The surface that this nanobody covers on the [ribosomal protein bS18]-alanine N-acetyltransferase of Actinomycetota centres on a set of strands, where hydrophobic side chains lie beside two glutamates. Flanking loops supply aromatic and basic residues. All structures here are computed, and each statement about binding rests on an assessment of a predicted interface rather than on a measurement.

Target sequence: MIKNISVCNLKMAKELEEIENEIFTTAWPSETIKQKINNKEFKYWVYKKNDKLVAYLGVQFINDFIEILGIGVIKEYRKNGIAGELMNELLDFFNKSSYLKIILEVRESNDTAKNLYTKLGFNKISKRKNYYKNEDADIYLKEKVYV

Starting binder: EVQLVESGGGLVQPGGSLRLSCAASGFDFEYYDMYWVRQAPGKGLEWVATIRSYLGITYYVDSVKGRFTISRDNAKKSLYLQMNSLRAEDTAVYYCARPDGGGGRPLRPPYGPFYRGQGTLVTVSS

A model of the two together, with the target as the first chain:
């Protein structure tokens, strides 16, 4: 089956930097992204539409946790379910893996993202004060379900 | 007022151990990630370790992995750094740090300003 989602490679580092610059105040530079792509402790999925990279999801593996580093969709492609598709790709990977938990942090005010995470089975477990500039972060956790 | 007071530094031989402490006050300690950073003579600040506010999650710079252990006691509002197998290159002033706004990515040093104490000197010398 052909999918719009694939694993990021080194050729895509500059495009990732461009997306991060659109979304984050302090985006990772291309050299840092290249180092992460080459490091087995990290994994990035990318979403392409018409040969254009329009979204990504990056994670780090820490013991038995998967920590979401960032998920971003460029402005013109937002509200088209792309973030949900990227999250479903991560959840499929997670379910097939030996990792036990997924952790993410989100701005307290980002109700759209929080609604998505709740729908996907994440629960709020804590907060981190003043993490984003002048705004707290809510911490969400998904644990592996026994079958 | 945010206050961070480091202690436990000293002179130690290579291969030795020290435990650093940091007493925190003036903020809700349990809701903040906490950091150790260090400054070797003539060098800039280097991030050493992070402990998240939740789930006991820790991160270390590669040069100290397996030798240093960051920990916290939220009831005592205290941060610790257990340093084992010390090397000459670990010689530095060590600072306890808390972020001040501009949050970074979860796994790396703070990208924005941070509060720190006066530091505690660790000297590793034969």

Numbering is sequential along each chain, without an antibody scheme. Each variant is built on and compared with the template, the best design so far.

The first variant combines I57L, G103L and P106I. Binder I57 grazes target F65 and I103, G103 shares a backbone hydrogen bond with target Y131, and P106 rests on target E67. Following these substitutions, the binder is predicted to bind about as tightly as the template, which stays. L57 meets target F65, L103 target T26, and I106 target E105 and Y131, so new contacts may offset those lost.

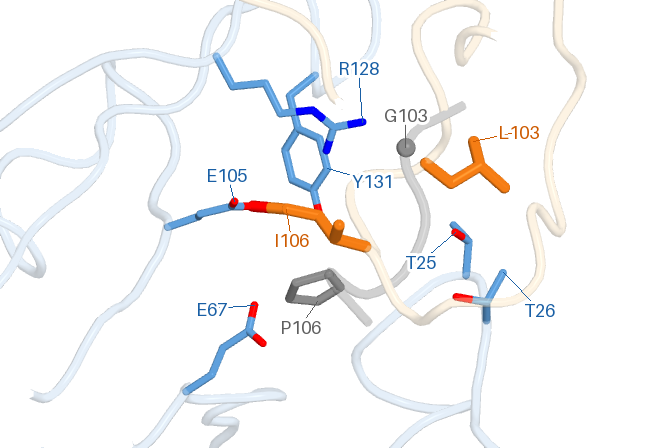
P106I and G103L, with old side chains gray and new ones orange, near target T26, E105 and Y131 in blue. Each close-up shows one of several predicted models, with close polar atoms joined by dashes; a bond that most other predictions lack is treated as absent in the text.

Y32N and R105N replace a tyrosine lying against target K129 and an arginine that pairs with target E20 and touches F24 and W28. Predicted affinity roughly matches that of the template, which is kept. Neither asparagine makes much contact, leaving this tolerance unexplained.

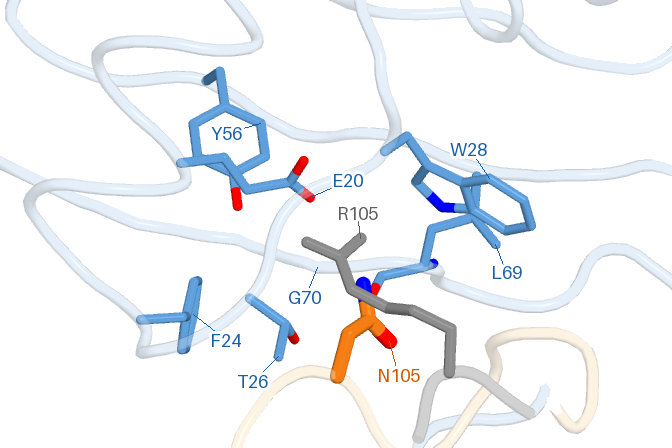
R105N beside target E20, F24 and W28.

Y54F, Y59R and L107E alter two tyrosines hydrogen-bonded to target E105 and E67, respectively, and a leucine against target F42, Q60 and L69. As a result, predicted affinity decreases. No reliable pose emerges, although a carboxylate plausibly suits the leucine's largely nonpolar site poorly.

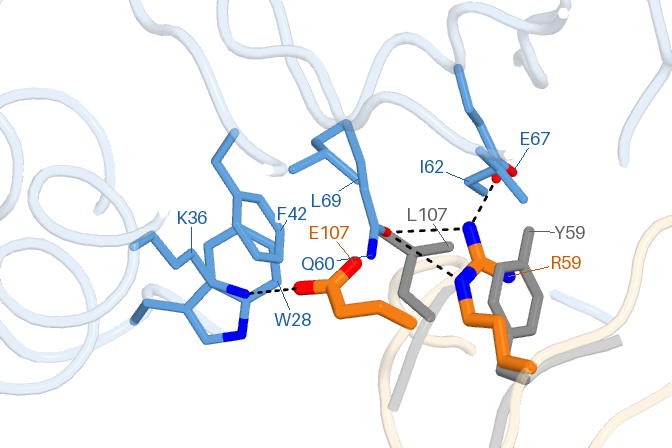
L107E and Y59R with target F42, Q60, E67 and L69.

D33T, G104L and Y111F change residues that provide a salt bridge to target R128, a backbone hydrogen bond to target Y131 and packing against target W28. The prediction flags a large affinity loss, with no dependable pose. Removing the charge or crowding a flexible glycine site could contribute.

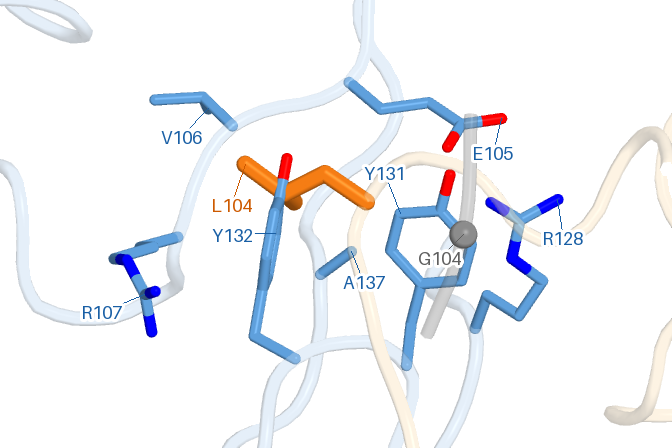
G104L laid onto the template's pose, near target R128, Y131 and Y132.

D28Y, R105Y and L107T replace the salt-bridge partners of target K129 and E20, along with the leucine against target F42. Carrying them, the binder is expected to attach less firmly. Its placement is too uncertain to reveal a cause.

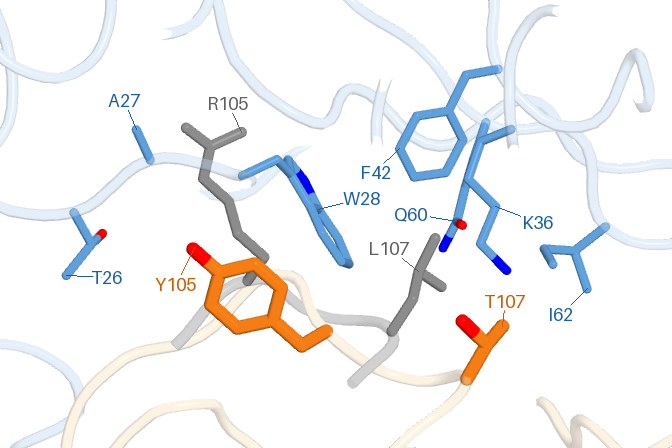
R105Y and L107T with target W28, F42 and Q60.

R52Y, L107G and R108L come next. Binder R52 bridges target E67 and E105 but lies near R128, L107 touches target F42, Q60 and L69, and R108 rests on target W28 near K36. Following these substitutions, the binder is predicted to bind more tightly, and it becomes the template. Y52 hydrogen-bonds to target E67 and packs against R128, L108 keeps the target W28 contact, and G107 touches little. Relief of two like-charge encounters may outweigh the lost salt bridges.

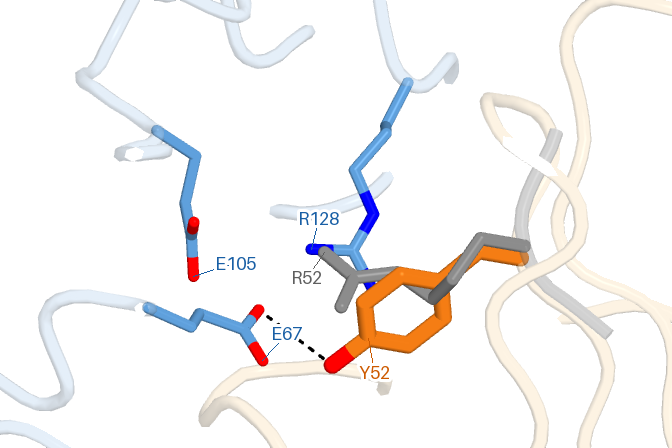
R52Y among target E67, E105 and R128.

Y32T, Y54L and L108R alter residues resting, in turn, on target K129 and N130, on I103, R128 and I139, and on W28. Computed affinity is greatly decreased relative to the template. Without a trustworthy pose, the loss of a ring at binder position 54 and the restored charge at 108 are only candidate causes.

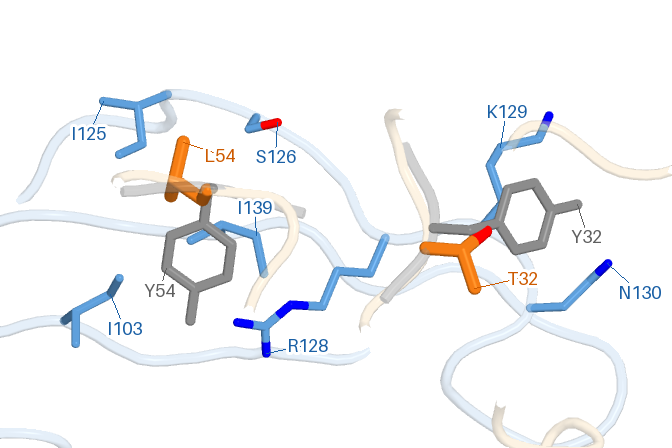
Y54L and Y32T with target I103, R128, K129 and I139.

D33E and Y59R lengthen the partner of target R128 and replace a tyrosine hydrogen-bonded to target Q60 and E67. Predicted affinity roughly holds, and the template stays. E33 keeps the salt bridge, while R59 bonds to target Q60 and pairs with E67, suggesting an even exchange of polar contacts.

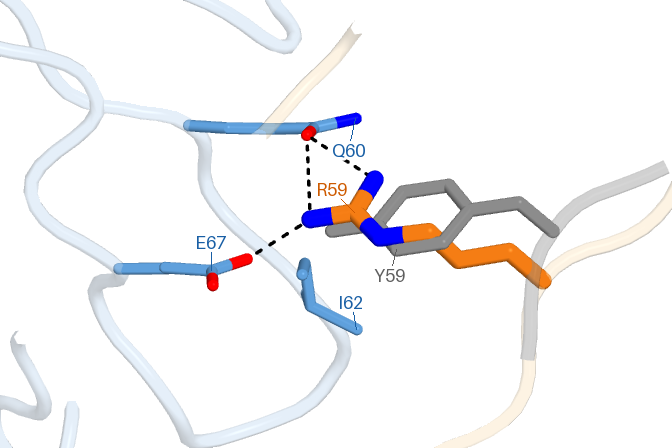
Y59R beside target Q60, I62 and E67.

Y52N and G104M replace the ring against target E67 and R128 and a glycine now only brushing target Y131 and Y132. The prediction points to an affinity loss. M104 lies against target Y131, but N52 scarcely reaches target R128 and is probably too short to do the tyrosine's work.

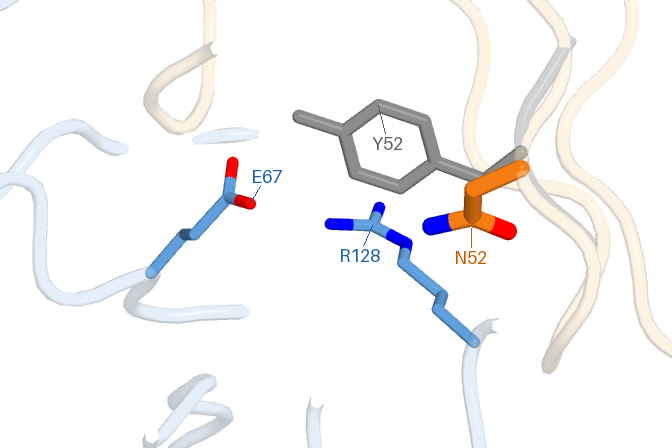
Y52N with target E67 and R128.

Y59Q and R105K change the tyrosine contacting target Q60, I62 and E67 and the arginine that engages target E20 and the backbones of T26 and L69. Carrying both, the binder is expected to attach with similar firmness, and neither is adopted. Q59 retains target Q60 and I62, and K105 still pairs with target E20, which may suffice.

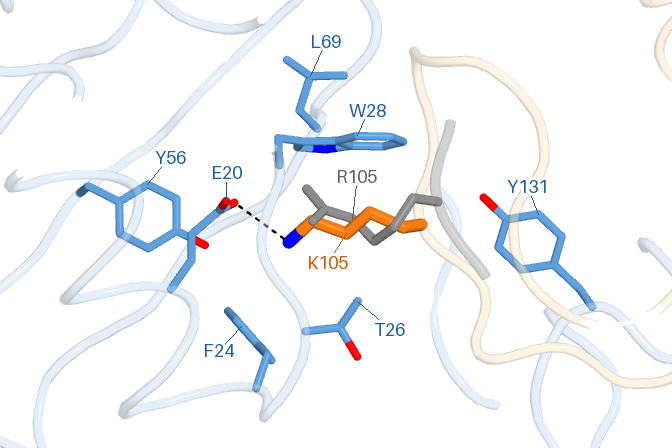
R105K near target E20, F24 and W28.

Y52K, L55D and P106I alter residues touching target E67 and R128, F65, and E67 and L69, respectively. Following these substitutions, the binder is predicted to bind far less tightly. The pose is unresolved, but a lysine near target R128 and an aspartate against target F65 are both plausible mismatches.

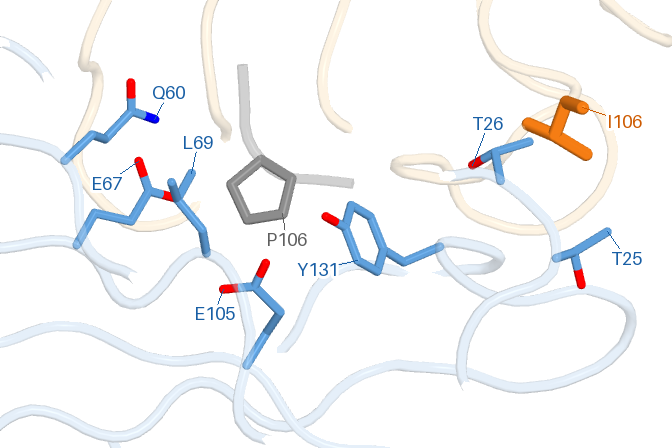
P106I laid onto the template's pose, near target E67, L69 and E105.

Y32T, Y52R and L108R replace side chains against target K129 and N130, E67 and R128, and W28. Modelled affinity is decreased relative to the template. T32 makes no lasting contact, R52 bridges target E67 and E105, and R108 pairs with target E41. Repulsion between binder R52 and target R128, together with the cost of stripping water from charges, may outweigh these bridges.

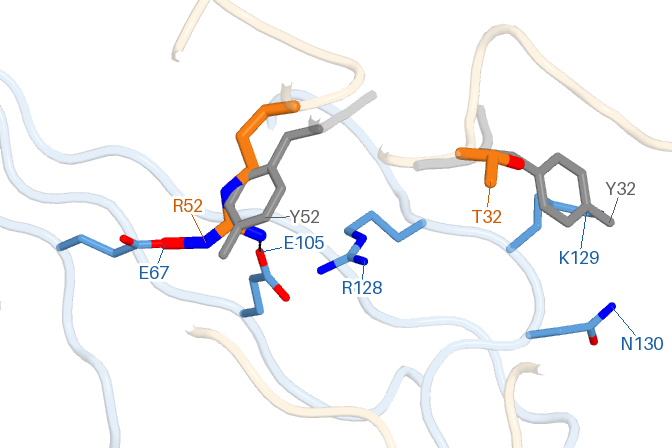
Y52R and Y32T with target E67, E105, R128 and K129.

Y32T and Y54F remove the ring against target K129 and N130 and the hydroxyl from the ring against target I103, R128 and I139. As a result, predicted affinity increases greatly, and this variant becomes the template. F54 keeps those neighbours and adds target S126, while binder L55 gains target I125. T32 has no stable contact, but binder D28 now packs against target K129. A less polar ring may suit the isoleucine patch, although neither substitution is tested alone, and both also occur in losing combinations.

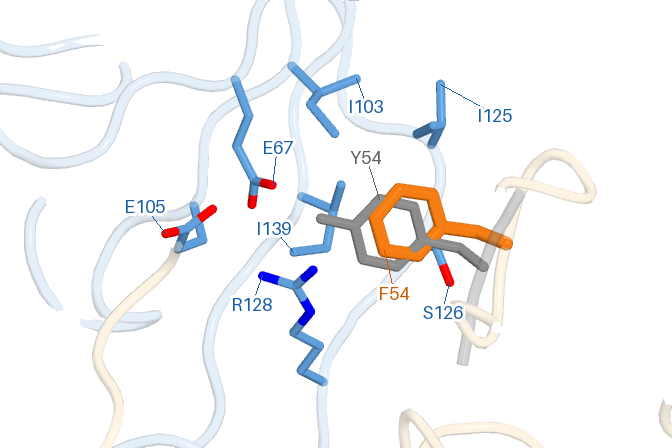
Y54F among target I103, S126, R128 and I139.

Y31V, Y59L and G107S change a tyrosine lying against target K127 and K129, with a backbone hydrogen bond to the latter, and two residues now making only glancing contact. The prediction flags a large affinity loss. The binder shifts, with V31 bonding through its backbone to target R128, L59 touching target I62 and S107 reaching target Y131. Binder F54 loses target R128, so the original residues may help to position the loops.

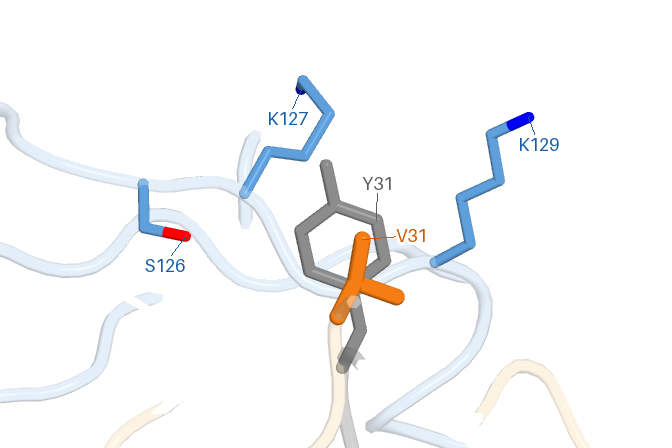
Y31V beside target S126, K127 and K129.

F54Y, L55G and L108R alter the ring on the isoleucine patch, a leucine against target F65, I125 and L141, and a leucine contacting target Q60 and I62. Carrying them, the binder is expected to attach far less firmly. Y54 keeps its packing and hydrogen-bonds to target R128, but G55 loses contact and R108 merely grazes target W28. Lost leucine packing is a likely contributor.

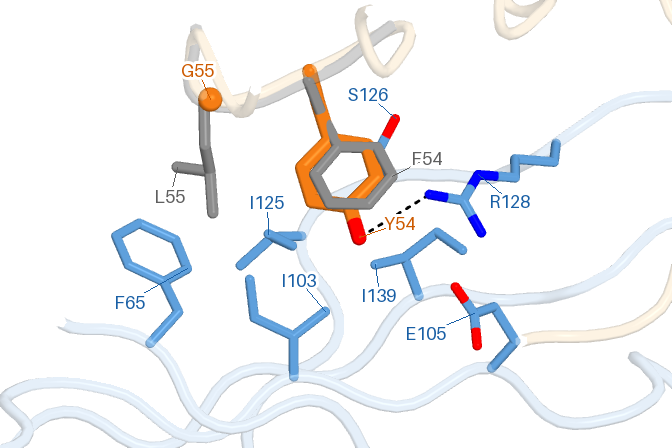
F54Y and L55G with target F65, I103, I125 and R128.

Y52E, S53D and I57F replace the ring against target E67 and I103, a serine skimming target K127 and an isoleucine on target F65. Following these substitutions, the binder is predicted to bind much less tightly. No credible pose results, though repulsion between binder E52 and target E67 is a reasonable suspicion.

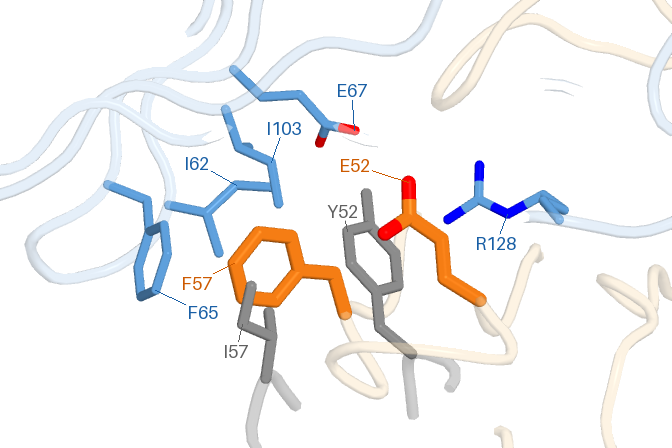
Y52E and I57F with target F65, E67 and I103.

L55I, I57F and P106K change two residues against target F65 and a proline against target L69 and E105. Computed affinity is sharply decreased relative to the template. In a shifted pose, I55 touches target I62 and F65, F57 finds no steady partner, and K106 bridges target E67 and E105 close to R128. Binder Y31 loses its hold on target K127 and K129, suggesting that the new salt bridges cannot repay the disruption.

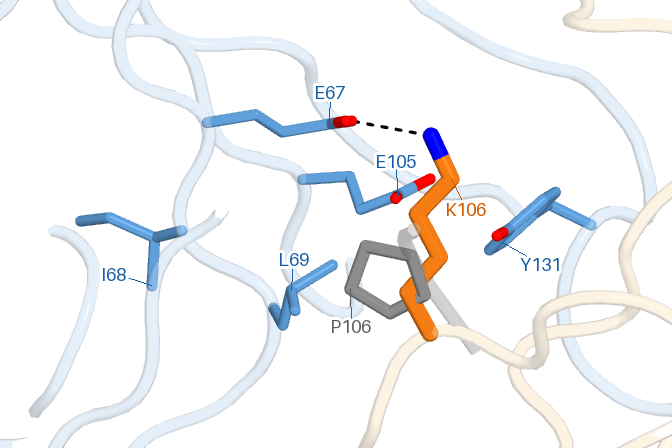
P106K among target E67, L69 and E105.

The best design overall carries R52Y, L107G and R108L together with Y32T and Y54F. Its interface is confidently modelled, and it is predicted to bind far more tightly than the starting binder.

Final binder: EVQLVESGGGLVQPGGSLRLSCAASGFDFEYTDMYWVRQAPGKGLEWVATIYSFLGITYYVDSVKGRFTISRDNAKKSLYLQMNSLRAEDTAVYYCARPDGGGGRPGLPPYGPFYRGQGTLVTVSS

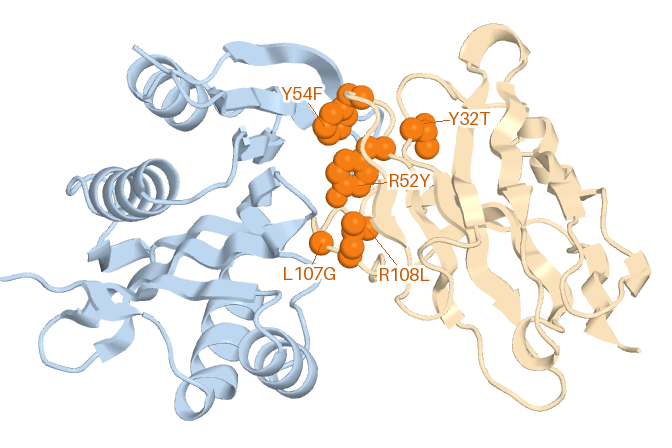
The final complex, with the target pale blue, the binder pale orange and side chains that differ from the start as orange spheres.

Against this target, the predictions favor uncharged, mostly hydrophobic contacts from the binder's CDR2: tyrosine at 52 to hydrogen-bond with target E67, phenylalanine at 54 against target I103 and I139, and aliphatic L55 and I57 on target F65. In CDR1, they favor keeping Y31 along target K127 and K129 and an acid at 33 facing target R128. In CDR3, the preferred design places P106 against target L69 and E105, followed by a small G107 and a nonpolar L108. Binder positions 59 and 105 tolerate some polar replacements.

The predictions disfavor charge at 52, loss of leucine at 55 and a return to arginine at 108, and added salt bridges to the target's glutamates bring no dependable gain. Because every variant combines substitutions, these preferences remain inferences from their joint effects.